# A minibinder at the surface of a NAC domain

The target is a NAC domain-containing protein from flowering plants (Mesangiospermae).

Target sequence: MSISVNGQSCVPPGFRFHPTEEELLNYYLRKKVTSEKIDLDVIRDVDLNKLEPWDIQEKCRIGSTPQNDWYFFSHKDKKYPTGTRTNRATAAGFWKATGRDKVIYSSVKRIGMRKTLVFYKGRAPHGQKSDWIMHEYRLDDHSDLLSQSNVRTCTRMHREYLSADLCTAFLSTPN

Starting binder: MELLKLIKNFKGPAVPDPKDVKEYLKEKAEKEGISEEEAVKEYEKMIKKAMKKLKRMYEYMKQ

Predicted complex (target, then binder):
Amino acid sequence: MSISVNGQSCVPPGFRFHPTEEELLNYYLRKKVTSEKIDLDVIRDVDLNKLEPWDIQEKCRIGSTPQNDWYFFSHKDKKYPTGTRTNRATAAGFWKATGRDKVIYSSVKRIGMRKTLVFYKGRAPHGQKSDWIMHEYRLDDHSDLLSQSNVRTCTRMHREYLSADLCTAFLSTPN
Amino acid sequence: MELLKLIKNFKGPAVPDPKDVKEYLKEKAEKEGISEEEAVKEYEKMIKKAMKKLKRMYEYMKQ
Repeated sequence: MSISVNGQSCVPPGFRFHPTEEELLNYYLRKKVTSEKIDLDVIRDVDLNKLEPWDIQEKCRIGSTPQNDWYFFSHKDKKYPTGTRTNRATAAGFWKATGRDKVIYSSVKRIGMRKTLVFYKGRAPHGQKSDWIMHEYRLDDHSDLLSQSNVRTCTRMHREYLSADLCTAFLSTPN
Repeated sequence: MELLKLIKNFKGPAVPDPKDVKEYLKEKAEKEGISEEEAVKEYEKMIKKAMKKLKRMYEYMKQ
């Protein structure tokens, strides 16, 4: 078995890292906020105020395999500690929340929330909408866990064009 | 023979890409100087090891 940086040894060659929402919340984020060891530890910490989506894409590469999704942890925002429904400015643009936060369940048990944001190029509120999408996951309010860590969210970023909703000619049979 | 069943039953935070798996196996066989059948058997062992390592993940999530 290969030795890997950031725990890639648990992902066989030819597989893509693609956790479910339950795995992101109940395993990755929960272990991260409690400072527990993570077996497939490929999710990096990033500072959203300092990085554009294309910088995140490069920083959050997992191995050499092409990726359609990029994953990272984000920390508490010192300026906006409550952190809900705020625009997140960068040098090139800003992330804007779209829709209402969605509750995430494991079976019938509520385990956390998902916020969806879209990146706009230029200055708020007049930016040009891009195809960069971010799903930001947070645990329900367990203040003891959150107070022990600076980590607030785990995020999946992708481009709308690369989502599987465009079901054209998937290569299923090239024998 | 067993490879397709292992891939379908893989429980982890990852999904297979059949094209990438096939390409990896061809490259492995060439690079290591072994038959494709032998490369497949080694890959099957690798998948089984990965499934064992990730079993702890799912046990943790059951809590």

Every structure and binding effect described here comes from prediction, and none from measurement.

The binder lays a loop and short strand along the target, forming backbone hydrogen bonds from its P13, V15 and D17 to target H18, R16 and G14, respectively. Binder P13 sits among target F17, P19, Y28 and L40, while binder Y24, Y43, M46, I47 and A50 gather around target P12 and P13. The far end of the binder's helix 3 rests against the target helices near E23 and Y27.

All mutations are in the binder. Each trial modifies the current lead, initially the starting design, and is compared with it.

## The strand and the end of helix 3

Trial 1. What happens with D17Q, just after the strand, and M57I in helix 3?

Prediction: The pair is computed to be favorable and enters the current lead. Q17 keeps the backbone bond to target G14 and adds contact with target R16. The branched I57 stays against target Y27 but trades target E23 for D39, and binder Y58 loses its hydrogen bond to that E23. Either mutation could account for the gain.

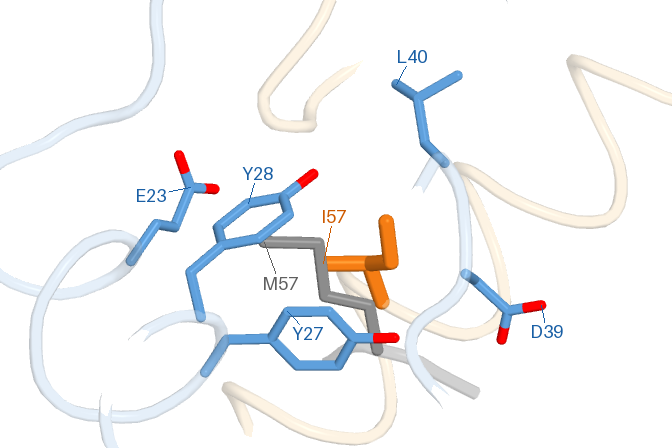
M57I near target E23, Y27 and D39, with the old side chain gray, the new one orange and target residues blue. Each close-up shows one of several predicted models, with close polar atoms joined by dashes; some don't hold up in repeat predictions, and the text doesn't count them.

Trial 2. How does V15E in the strand fare?

Prediction: It is superior by the score and is carried forward. The backbone bond to target R16 remains, and binder K53 gains a hydrogen bond to target S9. Glutamate may suit a position beside a positive arginine, although no steady salt bridge appears.

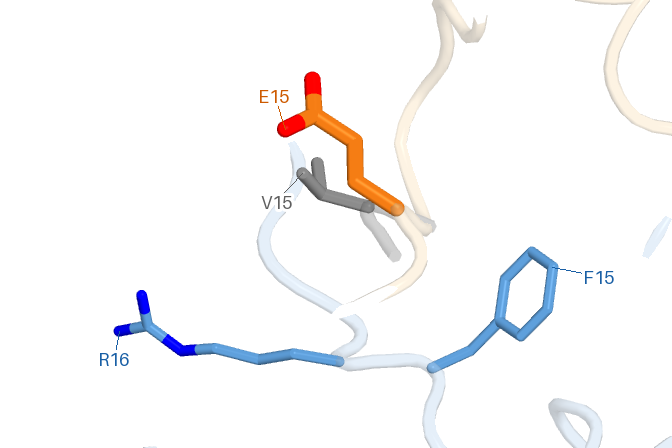
V15E beside target F15 and R16.

## The loop, the strand and the supporting helices

Trial 3. What follows from P13I in the loop with I47L in helix 3?

Prediction: The score is about level, and neither is kept. I13 retains the backbone bond to target H18 and contact with target F17 and E23, but gives up target P19 and Y28 for L40. Like the isoleucine it replaces, L47 lies against target P12 and F15. Nonpolar contacts seem to be rearranged without net benefit.

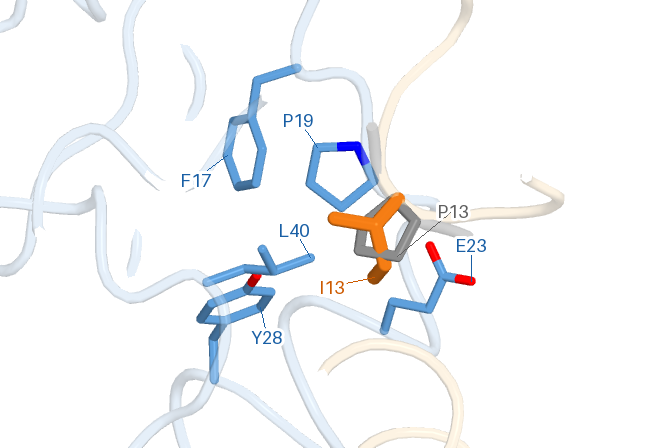
P13I among target F17, P19, E23, Y28 and L40.

Trial 4. How does P13I do alongside D20K in helix 2?

Prediction: This pairing is computed to be unfavorable. I13 makes the same exchange as before, and K20 touches target G14 as the aspartate did. Binder M51 and L54 leave target F15, while binder E15 gains a salt bridge to target R16. The charge reversal may be costly, but it is not tested alone.

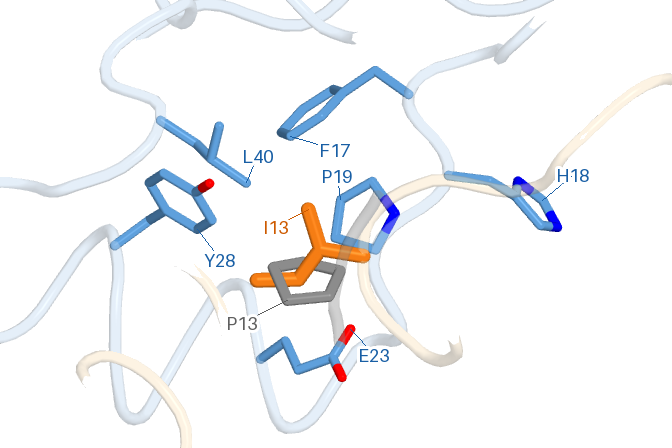
P13I with target F17, H18, P19 and Y28 nearby.

Trial 5. What does E23K in the binder's helix 2 do?

Prediction: The result is essentially unchanged, so the current lead stands. Neither side chain has a lasting contact with the target, which probably explains why reversing the charge matters little. The bond from binder K53 to target S9 disappears at no evident cost.

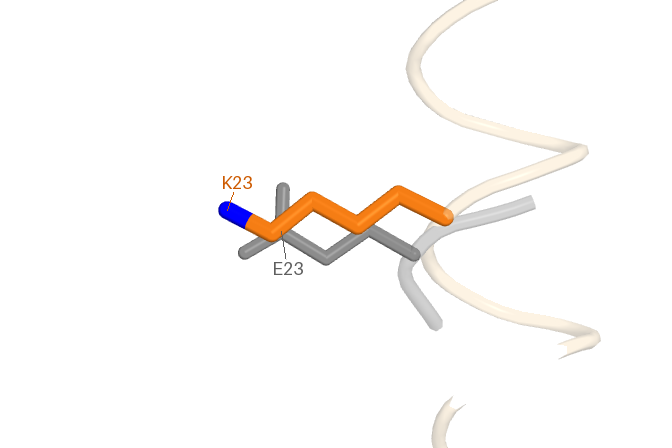
Binder E23K, with no target residue close enough to draw.

Trial 6. What is the effect of I47L alone?

Prediction: The design is inferior by the score. Leucine still meets target P12 and F15, but binder A50 loses target P12, binder P13 loses target E23, and binder A14 shifts from target F17 to F15. Moving the side chain's branch may disturb the local fit, though the same mutation showed no net cost beside P13I.

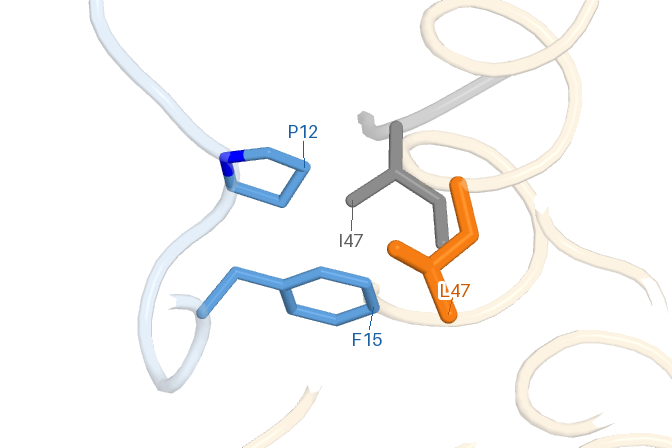
I47L at target P12 and F15, with the old binder laid onto the new pose.

Trial 7. How does the strand respond to E15I?

Prediction: The mutation is computed to be unfavorable. The backbone bond to target R16 survives, and the contacts offer no explanation. Since glutamate outperforms both valine and isoleucine, this position may prefer a polar or negative side chain to a branched, nonpolar one.

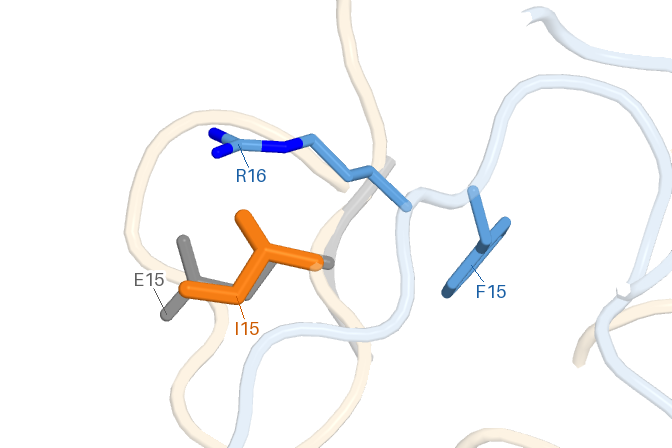
E15I beside target F15 and R16.

Trial 8. What comes of P13I with M51L in helix 3?

Prediction: The pair is computed to be roughly neutral and is not retained. I13 again exchanges target P19 and Y28 for L40. The shorter L51 loses methionine's contact with target F15, which binder L54 also leaves, while binder A14 moves onto it. These contacts appear replaceable, at least in this combination.

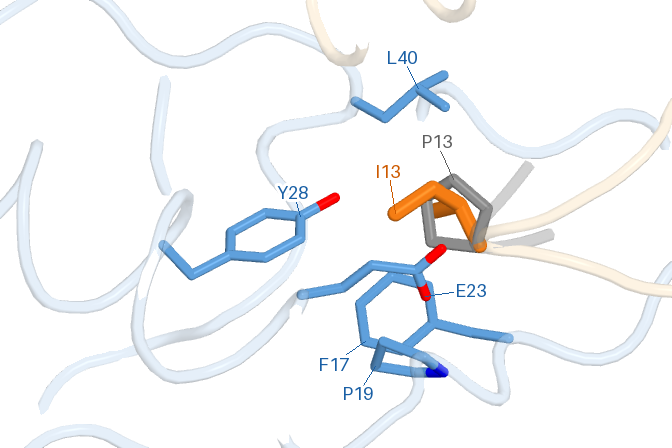
P13I near target F17, P19, Y28 and L40.

Trial 9. What if D20K and I47L are combined?

Prediction: Together they are inferior by the score. K20 stays by target G14 and L47 by target P12 and F15, but the losses seen with I47L alone recur. A new salt bridge from binder E15 to target R16 does not rescue the design. Leucine could explain the decline by itself, leaving the lysine's share uncertain.

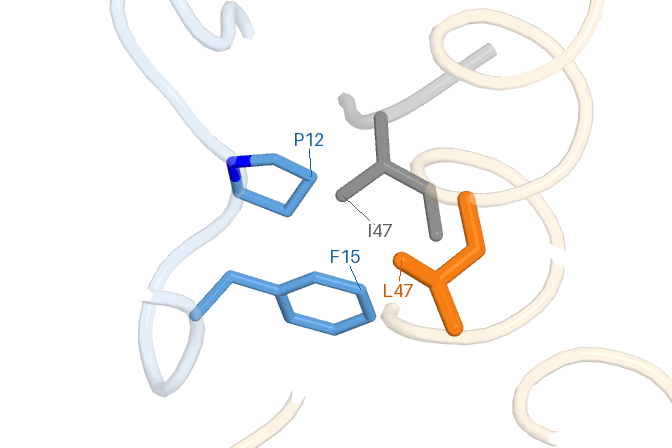
I47L against target P12 and F15.

## Helix 3 near target D39

Trial 10. How does K53L compare with the current lead?

Prediction: The two score about equally, and lysine stays. Leucine remains against target D39 but cannot hydrogen-bond to target S9 through its side chain, and binder R56 packs less closely with D39. Neither the lysine's charge nor its bond seems essential.

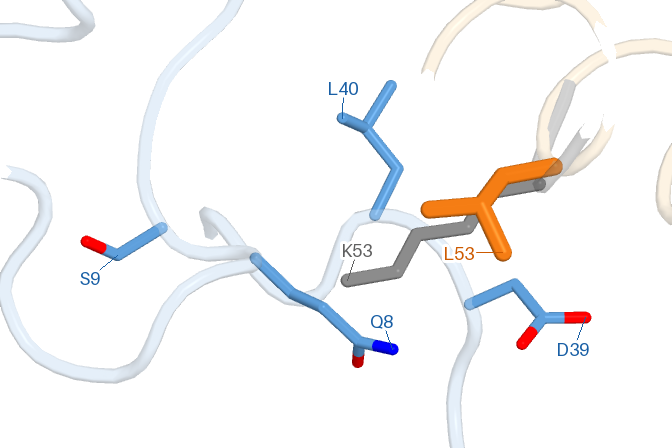
K53L near target S9, D39 and L40.

## Around the strand and the target helices

Trial 11. What do P13L and Q17S do at either end of the strand?

Prediction: The combination is computed to be strongly unfavorable. L13 keeps target F17 but abandons target P19, E23 and Y28 for V11 and F15, while the small S17 only grazes target G14. The backbone pairing slips: target H18 now bonds to binder G12 instead of residue 13, and target R16 to binder A14 instead of E15. This shift plausibly causes the loss, but cannot be assigned to either mutation.

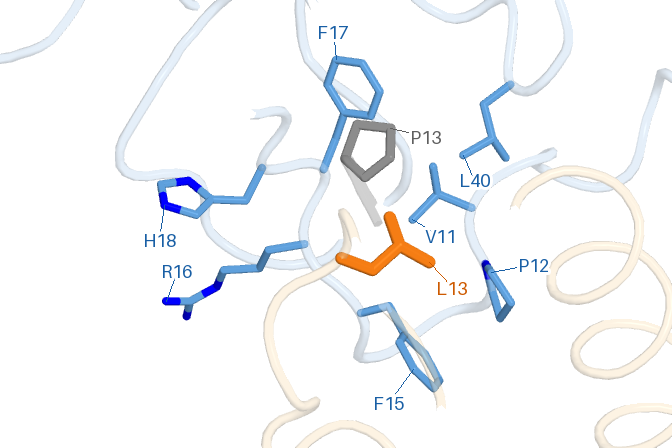
P13L near target V11, F15, F17 and H18, with the old binder laid onto the new pose.

Trial 12. How do F10Y and P13D, both in the loop, fare?

Prediction: They are far inferior by the score. Y10 reaches target F15, where the current lead's phenylalanine has no stable contact. D13 keeps the backbone bond to target H18 and hydrogen-bonds to target Y28, but loses target F17 and P19 and sits near the negative target E23. A charge in this largely nonpolar pocket is a likely problem, though the tyrosine may contribute.

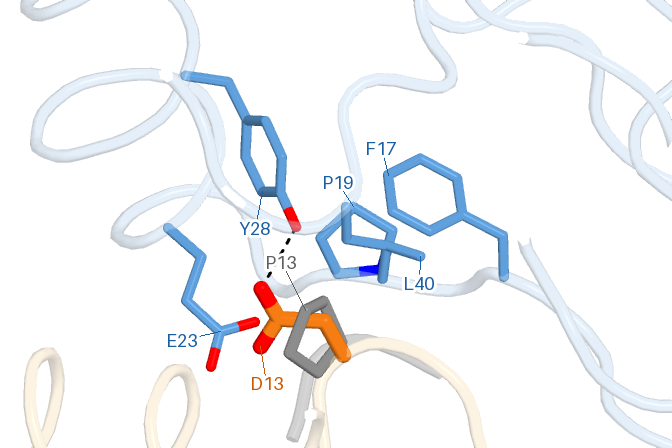
P13D among target F17, P19, E23 and Y28.

Trial 13. What results from K31R in the binder's helix 2?

Prediction: The score hardly moves, and the mutation is set aside. Both residues are positive and neither engages the target consistently. The bond from binder K53 to target S9 again lapses without apparent penalty.

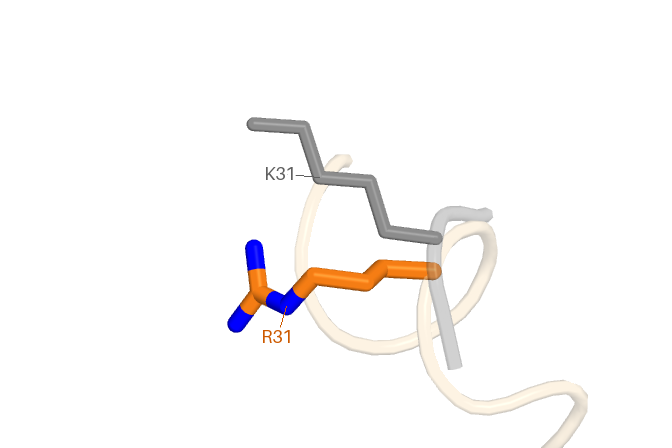
Binder K31R, with no target residue within drawing range.

Trial 14. What happens when P13M in the loop accompanies P16W in the strand?

Prediction: A large unfavorable change is computed. M13 preserves proline's contacts and adds target L40, and W16 still rests on target F15. Nearby, however, binder A14, Q17 and D20 lose contact with target F17, R16 and G14, respectively. The bulky tryptophan may crowd the strand, or removing both prolines may loosen the backbone; their effects cannot be separated.

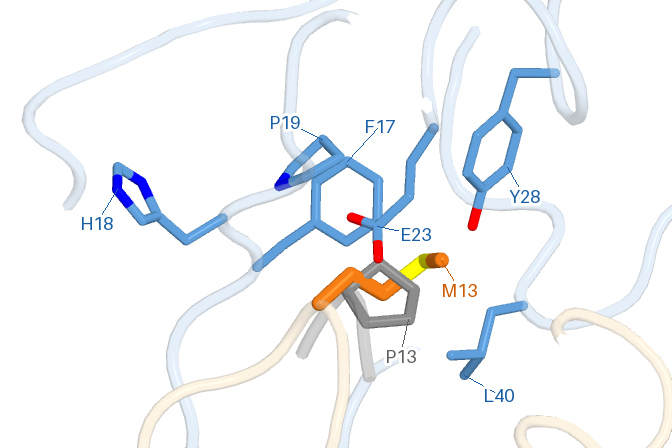
P13M surrounded by target F17, H18, P19, E23, Y28 and L40.

Trial 15. What does R56N in helix 3 change?

Prediction: It is computed to be about neutral, so the current lead keeps arginine. The shorter, uncharged asparagine gives up the salt bridge to target D39 and only brushes that residue. The bridge apparently contributes little, perhaps because water competes for both charges.

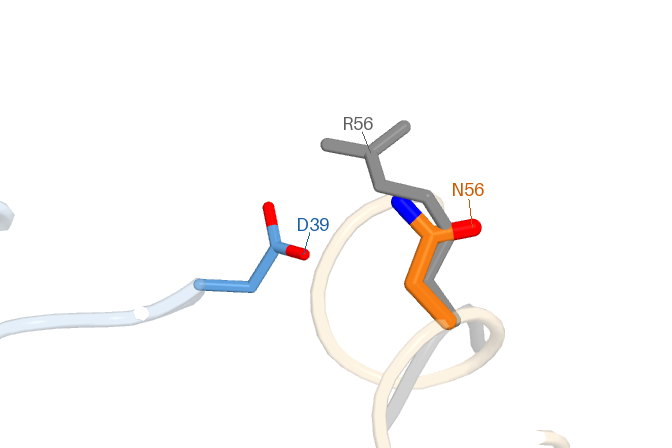
R56N beside target D39.

Trial 16. How does helix 3 take I57Y with Y60F?

Prediction: The design is markedly inferior by the score. Y57 keeps target Y27 and adds hydrogen bonds to target E23 and, through backbone, D39. F60 also keeps Y27 but exchanges target K31 for N26. Farther away, binder P13 loses target E23 and binder A50 loses target P12. The larger residue at 57 may displace the helix, though the missing hydroxyl at 60 could also matter.

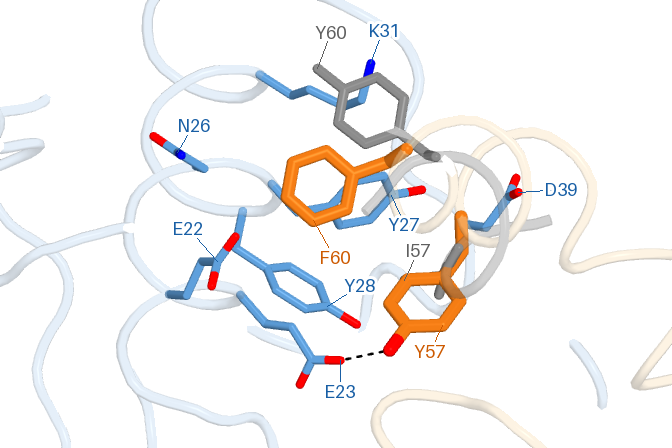
I57Y and Y60F near target E23, N26, Y27, K31 and D39.

Trial 17. What is the effect of P13D alone?

Prediction: It is computed to be highly unfavorable. Residue 13 loses all steady contact, including its backbone bond to target H18, and binder L54 leaves target F15. Aspartate is thus enough to cause a large decline without F10Y, probably because its charge suits neither the nonpolar pocket nor nearby target E23.

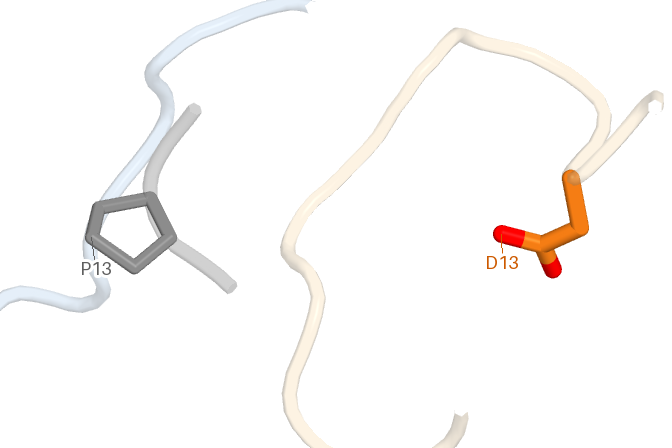
P13D with the old binder laid onto the new pose and no target residue close enough to draw.

## What this target wants

The best design comes from trial 2 and carries V15E, D17Q and M57I. It is far superior to the start by the score, with a confidently predicted interface.

Final binder: MELLKLIKNFKGPAEPQPKDVKEYLKEKAEKEGISEEEAVKEYEKMIKKAMKKLKRIYEYMKQ

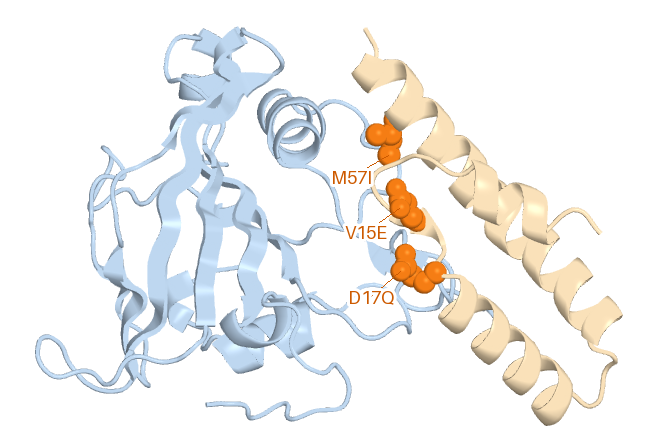
The final complex, with the target pale blue, the binder pale orange and the side chains that differ from the start as orange spheres.

The predictions favor a binder whose residues 13, 15 and 17 keep their backbone bonds to target H18, R16 and G14. Position 13 suits a nonpolar residue against target F17, P19 and Y28: proline is retained, and isoleucine matches it in some combinations. Position 15 prefers glutamate to valine or isoleucine.

Around target P12, P13 and F15, the favored design uses aromatic and nonpolar side chains, including binder P16, Y24, Y43 and I47. Binder I57, Y60 and M61 cover the target helices, with support for I57 and Q17 coming only as a pair. Binder positions 23, 31, 53 and 56 tolerate the substitutions tried.

The predictions argue against aspartate at 13 and against I47L while P13 is present. P13L with Q17S, P13M with P16W, and I57Y with Y60F all carry large computed penalties, and D20K appears only in inferior designs. Added hydrogen bonds or salt bridges do not by themselves improve predicted binding; the fit of the strand and its nonpolar surroundings seems to matter more.